# Nanobody mutants against a Tannerella serpentiformis cell surface protein

The surface this nanobody covers lies mostly near the start of the target chain, where a short helix, a loop and a beta strand sit together, joined by a few residues from farther along. The target is a cell surface protein from Tannerella serpentiformis, possibly one domain of it.

Target sequence: MVEKLGNAPFSLCKNLSQIIVESGNTHYTSVDGVLFNKAKTFLIQYPNGNKRSTYDVPSGVTTIGYSAFWGNSALMSITLPAKLTTIENSAFEDCSGLKSIIVKSKNPPAVDGSSFNGIKLSEVTLYIPKGSRAAYATAPVWKEFKQIVESTVANIVLPEARIYTTKGRLCLSLPHTVLTQVYNLSGGLVHTFRASAGDNSVPLAAGVYIIRAGEYTQKIIVN

Starting nanobody (VHH): EVQLLESGGGLVQPGGSLRLSCAASGFDFKDYHMSWVRQAPGKGPEWVSGIHWAYGLFYYADSVKGRFTISRDNSKNTLYLQMNSLRAEDTAVYYCARQDRERRGHDFDYRGQGTLVTVSS

This is the structural model for those sequences.
Amino acid sequence: MVEKLGNAPFSLCKNLSQIIVESGNTHYTSVDGVLFNKAKTFLIQYPNGNKRSTYDVPSGVTTIGYSAFWGNSALMSITLPAKLTTIENSAFEDCSGLKSIIVKSKNPPAVDGSSFNGIKLSEVTLYIPKGSRAAYATAPVWKEFKQIVESTVANIVLPEARIYTTKGRLCLSLPHTVLTQVYNLSGGLVHTFRASAGDNSVPLAAGVYIIRAGEYTQKIIVN
Amino acid sequence: EVQLLESGGGLVQPGGSLRLSCAASGFDFKDYHMSWVRQAPGKGPEWVSGIHWAYGLFYYADSVKGRFTISRDNSKNTLYLQMNSLRAEDTAVYYCARQDRERRGHDFDYRGQGTLVTVSS
């Protein structure tokens, strides 16, 4: 079992973007720079300098370890798997960019009171499975969220970002609010606005554009 | 008493290599996380690389990833940094630093006196 690695060594090193596990290690593994026990049931450390805005915790994870995400300011949305039962002390402490938490479990994971320290929970939207509101509204720590959204489906997934057009309009379906920039083919910035989570539709003259919405980039043709 | 003694610095041209060593004594070396931290002239300290006390876990700053390799030999109580493809911006005093395995973050309780690396053409 992962006894002491939940201490998140080097977690405040802002220039640490990935963790590398020696080939042949029998106790630990890394996936996309994130450290787990070998079985991938325990997320030990998500590097402070990782710049991803969204992260899906692997479906087999039952525990997010002590200070695992501590101090990461880039993460805006996290998906917690259905098997997750435990979030340890300070796991998301000072994750100042976090705006959405998607929990796939109908039963609230046990979470330490310090796990969300430094986050304004009133500004975070909690997405939970349909029928689980009563459990989350009464569970310690989870009950402190003011924006709780139930899904009509058993498993909650943030909408995939979708950028498309209708005649004379740019349309966006986004998992979270992001700065959106519209460029013409000459590289000139045509529009800048904050597109809301969910569906957005704005007028845009016929033409060819490059759209940047947070980390999403797509070439579109408006007719 | 805890002692950390760095060596292996020197003058090297861009693209060259150096290997730094840190001899540790006065504590049970195998029980501690170890790091290299550097400080360039006129700048604050910058964490460069770390190695977990156990199990072959290696941590690198983006600026050195792919060029530097951290290692340790617990039988010799020695920490190493192999520095390849050196650049002028790698010029700094390099310190080894110790972190108790029970502490989180980058809370180093001891560091050595450092060894100077100068990368200049």

All structures and binding effects described here come from computation, not from measurement. Each mutant is built on the incumbent, the best design so far, and compared with it. Numbering runs sequentially along each chain and follows no antibody scheme.

## Phe58 to Tyr

This CDR2 mutation leaves predicted affinity about level, and the starting design remains the incumbent. Neither design can be placed reliably on the target, so contacts cannot show what the added hydroxyl does.

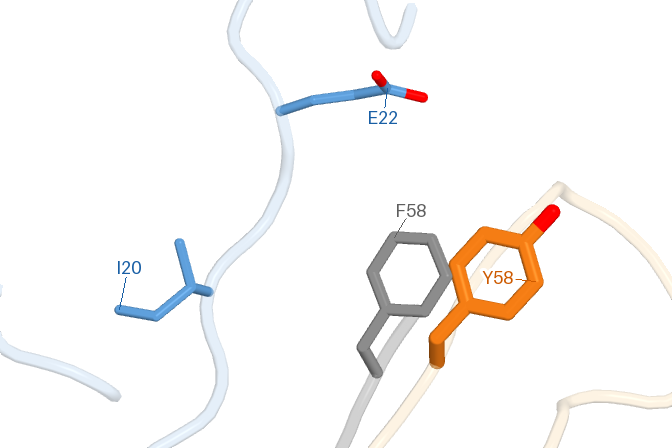
Phe58 to Tyr near target Ile20 and Glu22, with the old side chain gray, the new one orange and target residues blue. The close-ups each come from a single predicted structure, whose polar contacts are dashed; some don't hold up in repeat predictions, and the text doesn't count them.

## Ile51 to Gln and Phe108 to Asn

Predicted affinity rises, and the double mutant becomes the incumbent. It has a well-defined binding position, which its parent lacks. Gln51 in CDR2 only grazes target Phe10, and Asn108 in CDR3 makes no lasting contact. Direct contacts therefore do not explain the gain, and this comparison cannot divide the credit.

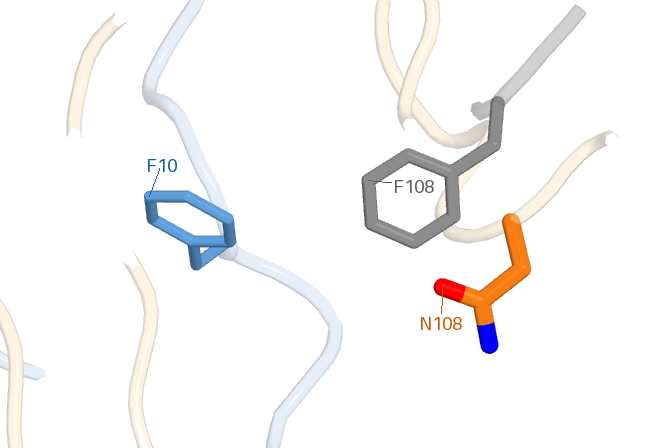
Phe108 to Asn, shown with target Phe10.

## Arg104 to Tyr

This CDR3 mutation is predicted to weaken binding greatly. Arg104 hydrogen-bonds to target Ser67, rests against Trp70 and forms a salt bridge with Glu93, whereas the mutant has no reliable placement. Tyrosine lacks arginine's charge and flexible reach, either of which may matter.

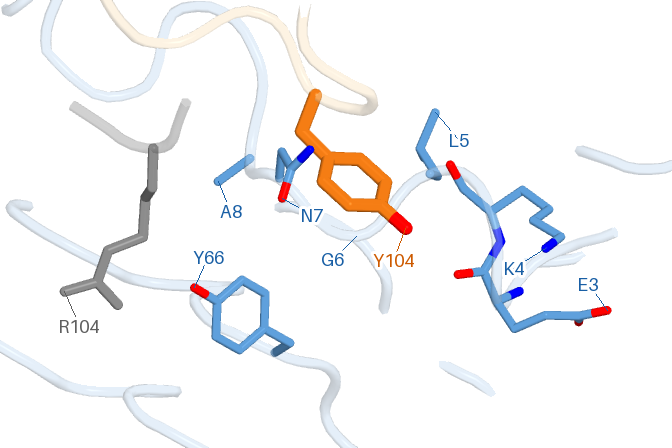
Arg104 to Tyr, overlaid on the incumbent's pose, near target Leu5, Asn7, Ala8 and Tyr66.

## Gly56 to Leu and Arg104 to Ser

Predicted affinity falls steeply, and the binding position becomes uncertain. Serine is probably too short to replace arginine's contacts. In CDR2, leucine may disturb the backbone hydrogen bond between Gly56 and target Glu22. Either mutation could be responsible.

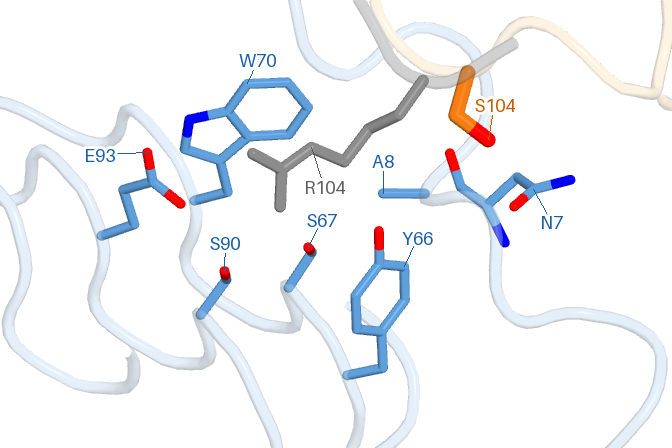
Arg104 to Ser, overlaid on the incumbent's pose, near target Ser67, Trp70 and Glu93.

## Gly50 to Ser and Tyr55 to Asn

Together, these CDR2 mutations are predicted to weaken binding severely. In the incumbent, Gly50 brushes target Phe10, while Tyr55 lies against target Leu5 and Tyr28 and makes a backbone hydrogen bond to Asn25. The mutant has no dependable docked structure. Crowding at position 50 and loss of the ring at 55 are both plausible causes.

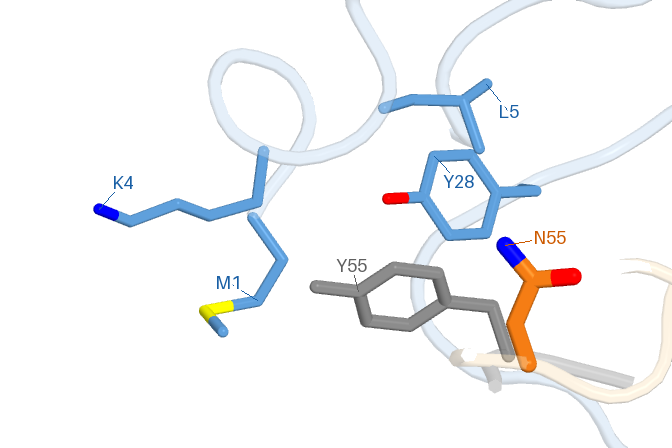
Tyr55 to Asn, overlaid on the incumbent's pose, near target Lys4, Leu5 and Tyr28.

## Leu57 to Phe

A large fall in predicted affinity follows. Leu57 in CDR2 nestles among target Leu5, Val21, Tyr28 and Leu35, while the mutant finds no clear binding position. Phenylalanine is also hydrophobic, but its rigid ring may be too bulky for this patch.

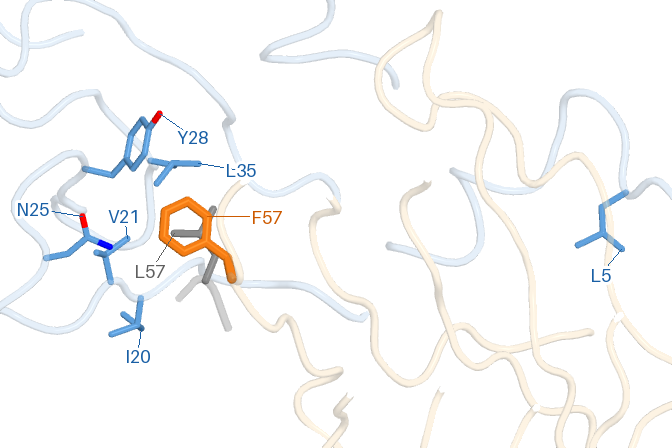
Leu57 to Phe among target Leu5, Val21, Tyr28 and Leu35.

## His52 to Tyr

Predicted affinity falls sharply. His52 in CDR2 sits against target Leu5 and Pro9. The mutant's contacts are uncertain, but the longer tyrosine may not fit the space that histidine occupies.

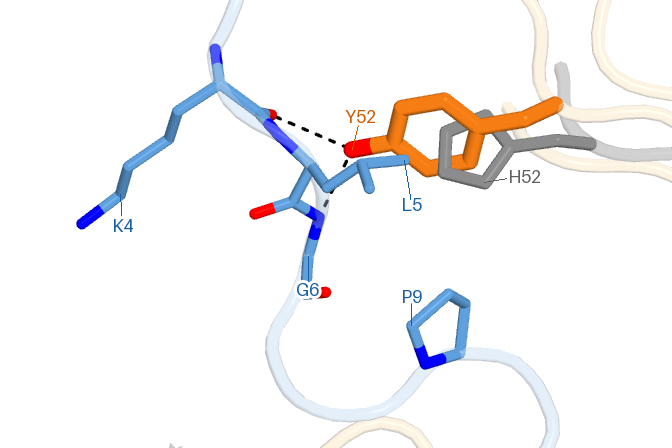
His52 to Tyr beside target Lys4, Leu5, Gly6 and Pro9.

## Gly56 to His and Phe58 to Trp

This pair is predicted to weaken binding. Gly56 and Phe58 form backbone-to-backbone hydrogen bonds with target Glu22 and Ile20, respectively, and the phenyl ring lies across both target residues. The mutant cannot be placed with confidence. Either larger side chain could upset this close backbone pairing.

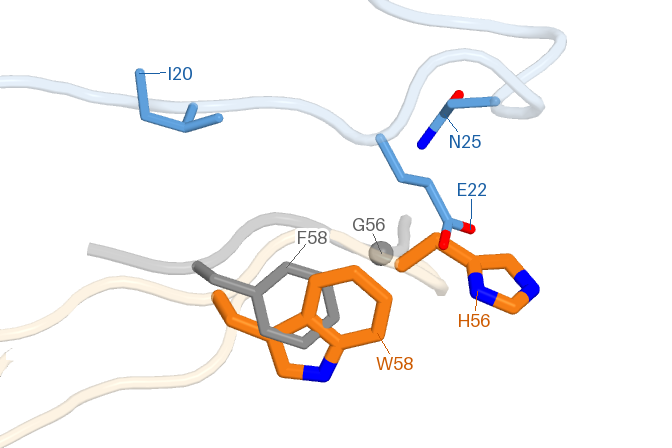
Gly56 to His and Phe58 to Trp, with target Ile20, Glu22 and Asn25.

## Tyr59 to Phe

Removing this hydroxyl makes predicted affinity fall a long way. Tyr59 in CDR2 contacts target Pro9, Phe10, Leu16, Ile19 and Gln45, and hydrogen-bonds to the last of these. The mutant keeps the ring yet has no settled position, suggesting that the hydroxyl helps seat this incumbent.

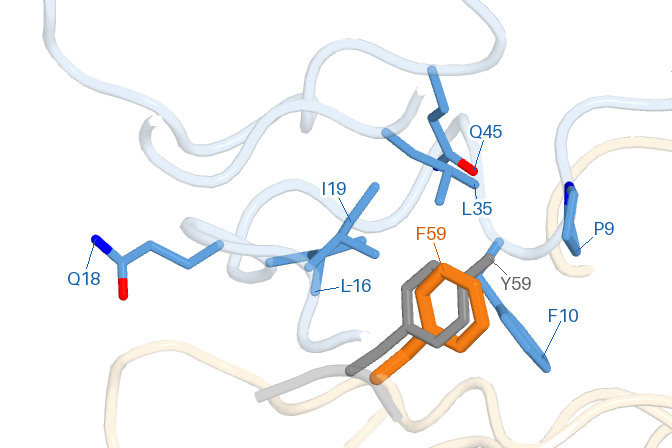
Tyr59 to Phe among target Pro9, Phe10, Leu16, Ile19 and Gln45.

## Leu57 to Ile

This mutation is predicted to strengthen binding greatly, and the mutant becomes the incumbent. Ile57 keeps leucine's contacts with target Tyr28 and Leu35 but not those with Leu5 and Val21. Elsewhere, binder Ser35 meets target Phe10, while binder Tyr55 loses its packing against target Leu5 and Tyr28.

These contacts alone do not explain so large a gain. Isoleucine branches closer to the backbone and favors extended conformations, so it may steady CDR2 alongside the target strand.

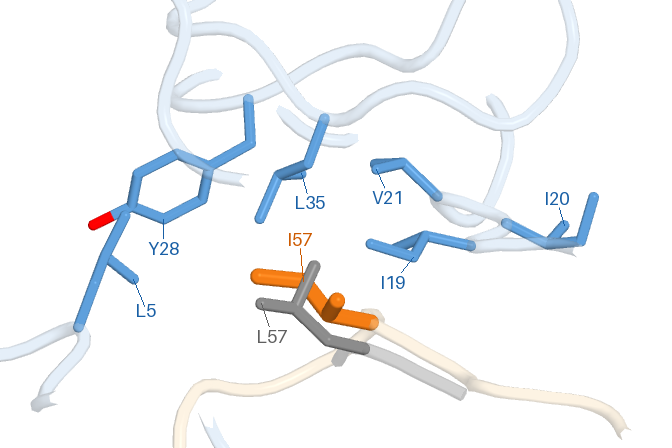
Leu57 to Ile among target Leu5, Val21, Tyr28 and Leu35.

## Gln51 to Trp

Predicted affinity falls heavily, and no reliable complex emerges. Gln51 only skims target Phe10, so there is little direct contact to lose. The large indole may instead distort the nanobody around CDR2.

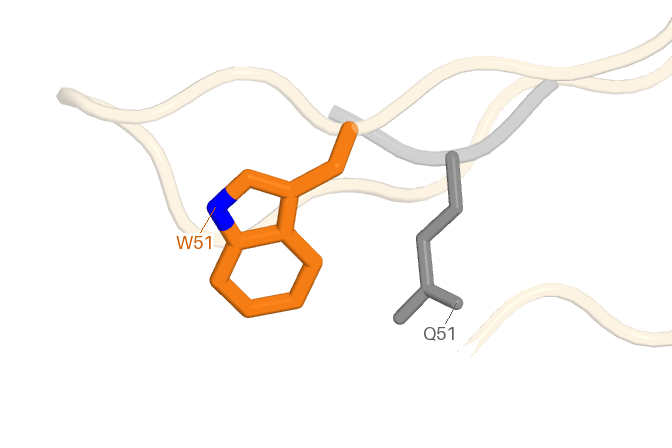
Gln51 to Trp, with no target residue close enough to draw.

## His33 to Ser

Serine at this CDR1 position is predicted to weaken binding. His33 touches target Pro9 and Phe10, but Ser33 reaches only Phe10. Binder Gly105 gains a hydrogen bond between its backbone and that of target Phe10, which apparently does not make up for the lost packing.

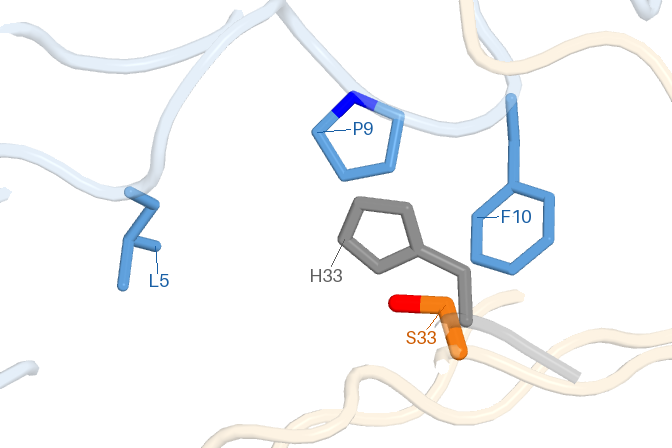
His33 to Ser near target Leu5, Pro9 and Phe10.

## Ile57 to Val

The result is a steep fall in predicted affinity. Ile57 presses against target Tyr28 and Leu35, whereas the mutant has no trustworthy placement. Valine shares isoleucine's branching but is a carbon shorter, so branching alone is not enough. Taken with leucine and phenylalanine, this suggests that both size and shape matter here.

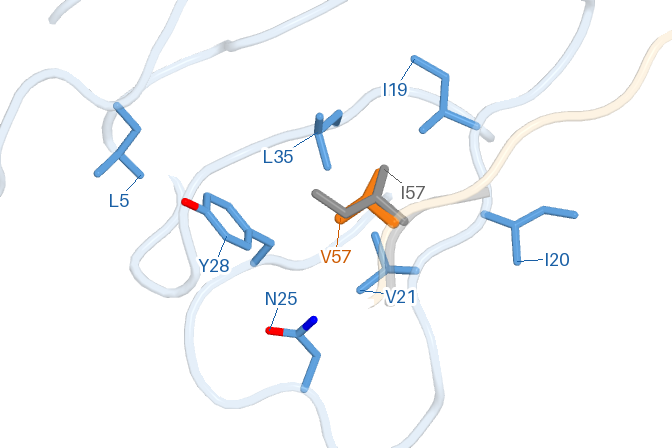
Ile57 to Val among target Leu5, Val21, Tyr28 and Leu35.

## Gly56 to Ala and Phe58 to Asp

Binding is predicted to weaken drastically, and the mutant's position is unresolved. Aspartate removes the ring that covers target Ile20 and Glu22 and may repel the glutamate. Alanine could also strain the backbone where Gly56 bonds to target Glu22. The two effects cannot be separated.

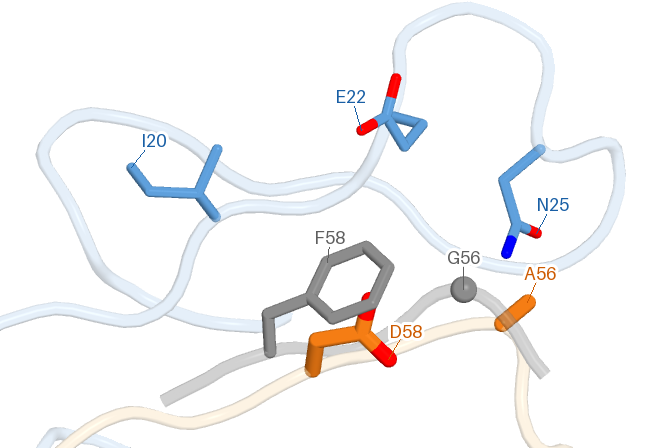
Gly56 to Ala and Phe58 to Asp, with target Ile20, Glu22 and Asn25.

## Gln51 to Ile

With the starting residue back, predicted affinity rises, and this mutant becomes the incumbent. Like glutamine, isoleucine only grazes target Phe10. Binder Tyr55 regains target Tyr28, and framework Lys65 meets target Gln18. Meanwhile, binder His52 loses target Pro9, and binder Tyr59 loses both its packing and its hydrogen bond with target Gln45.

The benefit is probably indirect, perhaps through better packing within the nanobody. It also hints that Asn108 drives the earlier paired gain, although that mutation is never tested alone.

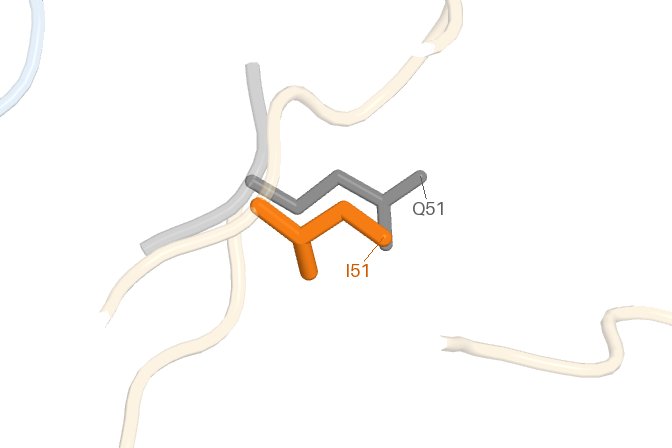
Gln51 to Ile, with no target residue near enough to show.

## Trp53 to Glu

Predicted affinity is essentially unchanged, so the incumbent keeps Trp53. Neither residue holds a steady target contact from this CDR2 position, which may explain the tolerance. The mutant adds backbone hydrogen bonds from binder Tyr60 to target Ser17 and from binder Gly105 to target Phe10, and binder His106 meets target Pro9, all without a net predicted benefit.

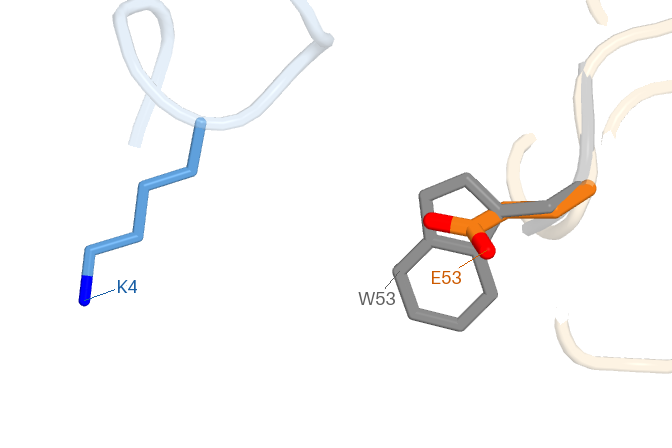
Trp53 to Glu, shown with target Lys4.

## The final incumbent: Leu57 to Ile and Phe108 to Asn

Best design of the series: EVQLLESGGGLVQPGGSLRLSCAASGFDFKDYHMSWVRQAPGKGPEWVSGIHWAYGIFYYADSVKGRFTISRDNSKNTLYLQMNSLRAEDTAVYYCARQDRERRGHDNDYRGQGTLVTVSS

It differs from the start only by these two mutations. Its predicted affinity is far higher, and its interface is modelled with confidence.

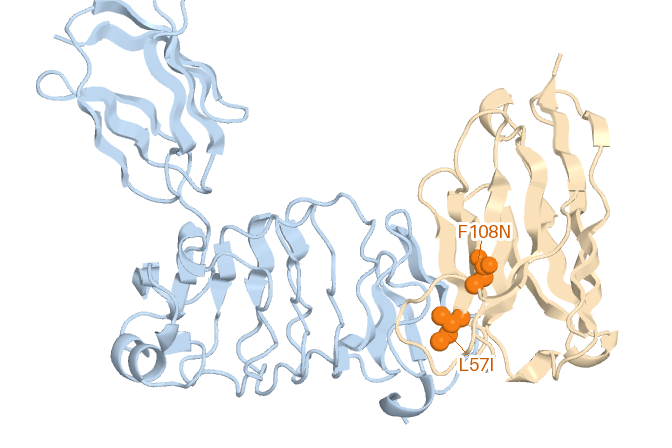
The whole complex, with the target pale blue, the binder pale orange and the mutated side chains Ile57 and Asn108 as orange spheres.

## What this target wants from a binder

The predictions favor a binder whose CDR2 and adjoining framework run along the target's Asn15 to Glu22 stretch, pairing backbones through Gly56, Phe58, Tyr60 and Asp62. Binder position 57 faces the hydrophobic patch of target Leu5, Tyr28 and Leu35, where isoleucine is strongly preferred over leucine, valine and phenylalanine. Binder His52 and Tyr55 add rings against target Leu5.

Around target Phe10, the favored design places the rings of His33, Trp47 and Tyr59. Tyrosine is preferred to phenylalanine at 59, although its hydrogen bond to target Gln45 is absent from the final model. In CDR3, the predictions favor a long, positively charged arginine at 104. It ends up against target Asn7, Tyr66 and Ser67, keeping the Ser67 hydrogen bond but not the Glu93 salt bridge. Away from the main contacts, isoleucine is favored at binder position 51 and probably asparagine at 108, while 53 tolerates glutamate.

The predictions argue against enlarging the binder side chains at 51, 52 and 57 into bulky aromatics, or shrinking those at 33 and 57. Keeping Gly50, Tyr55, Gly56 and a phenylalanine-sized ring at 58 also looks prudent, though the predicted losses at those positions come only from paired mutations.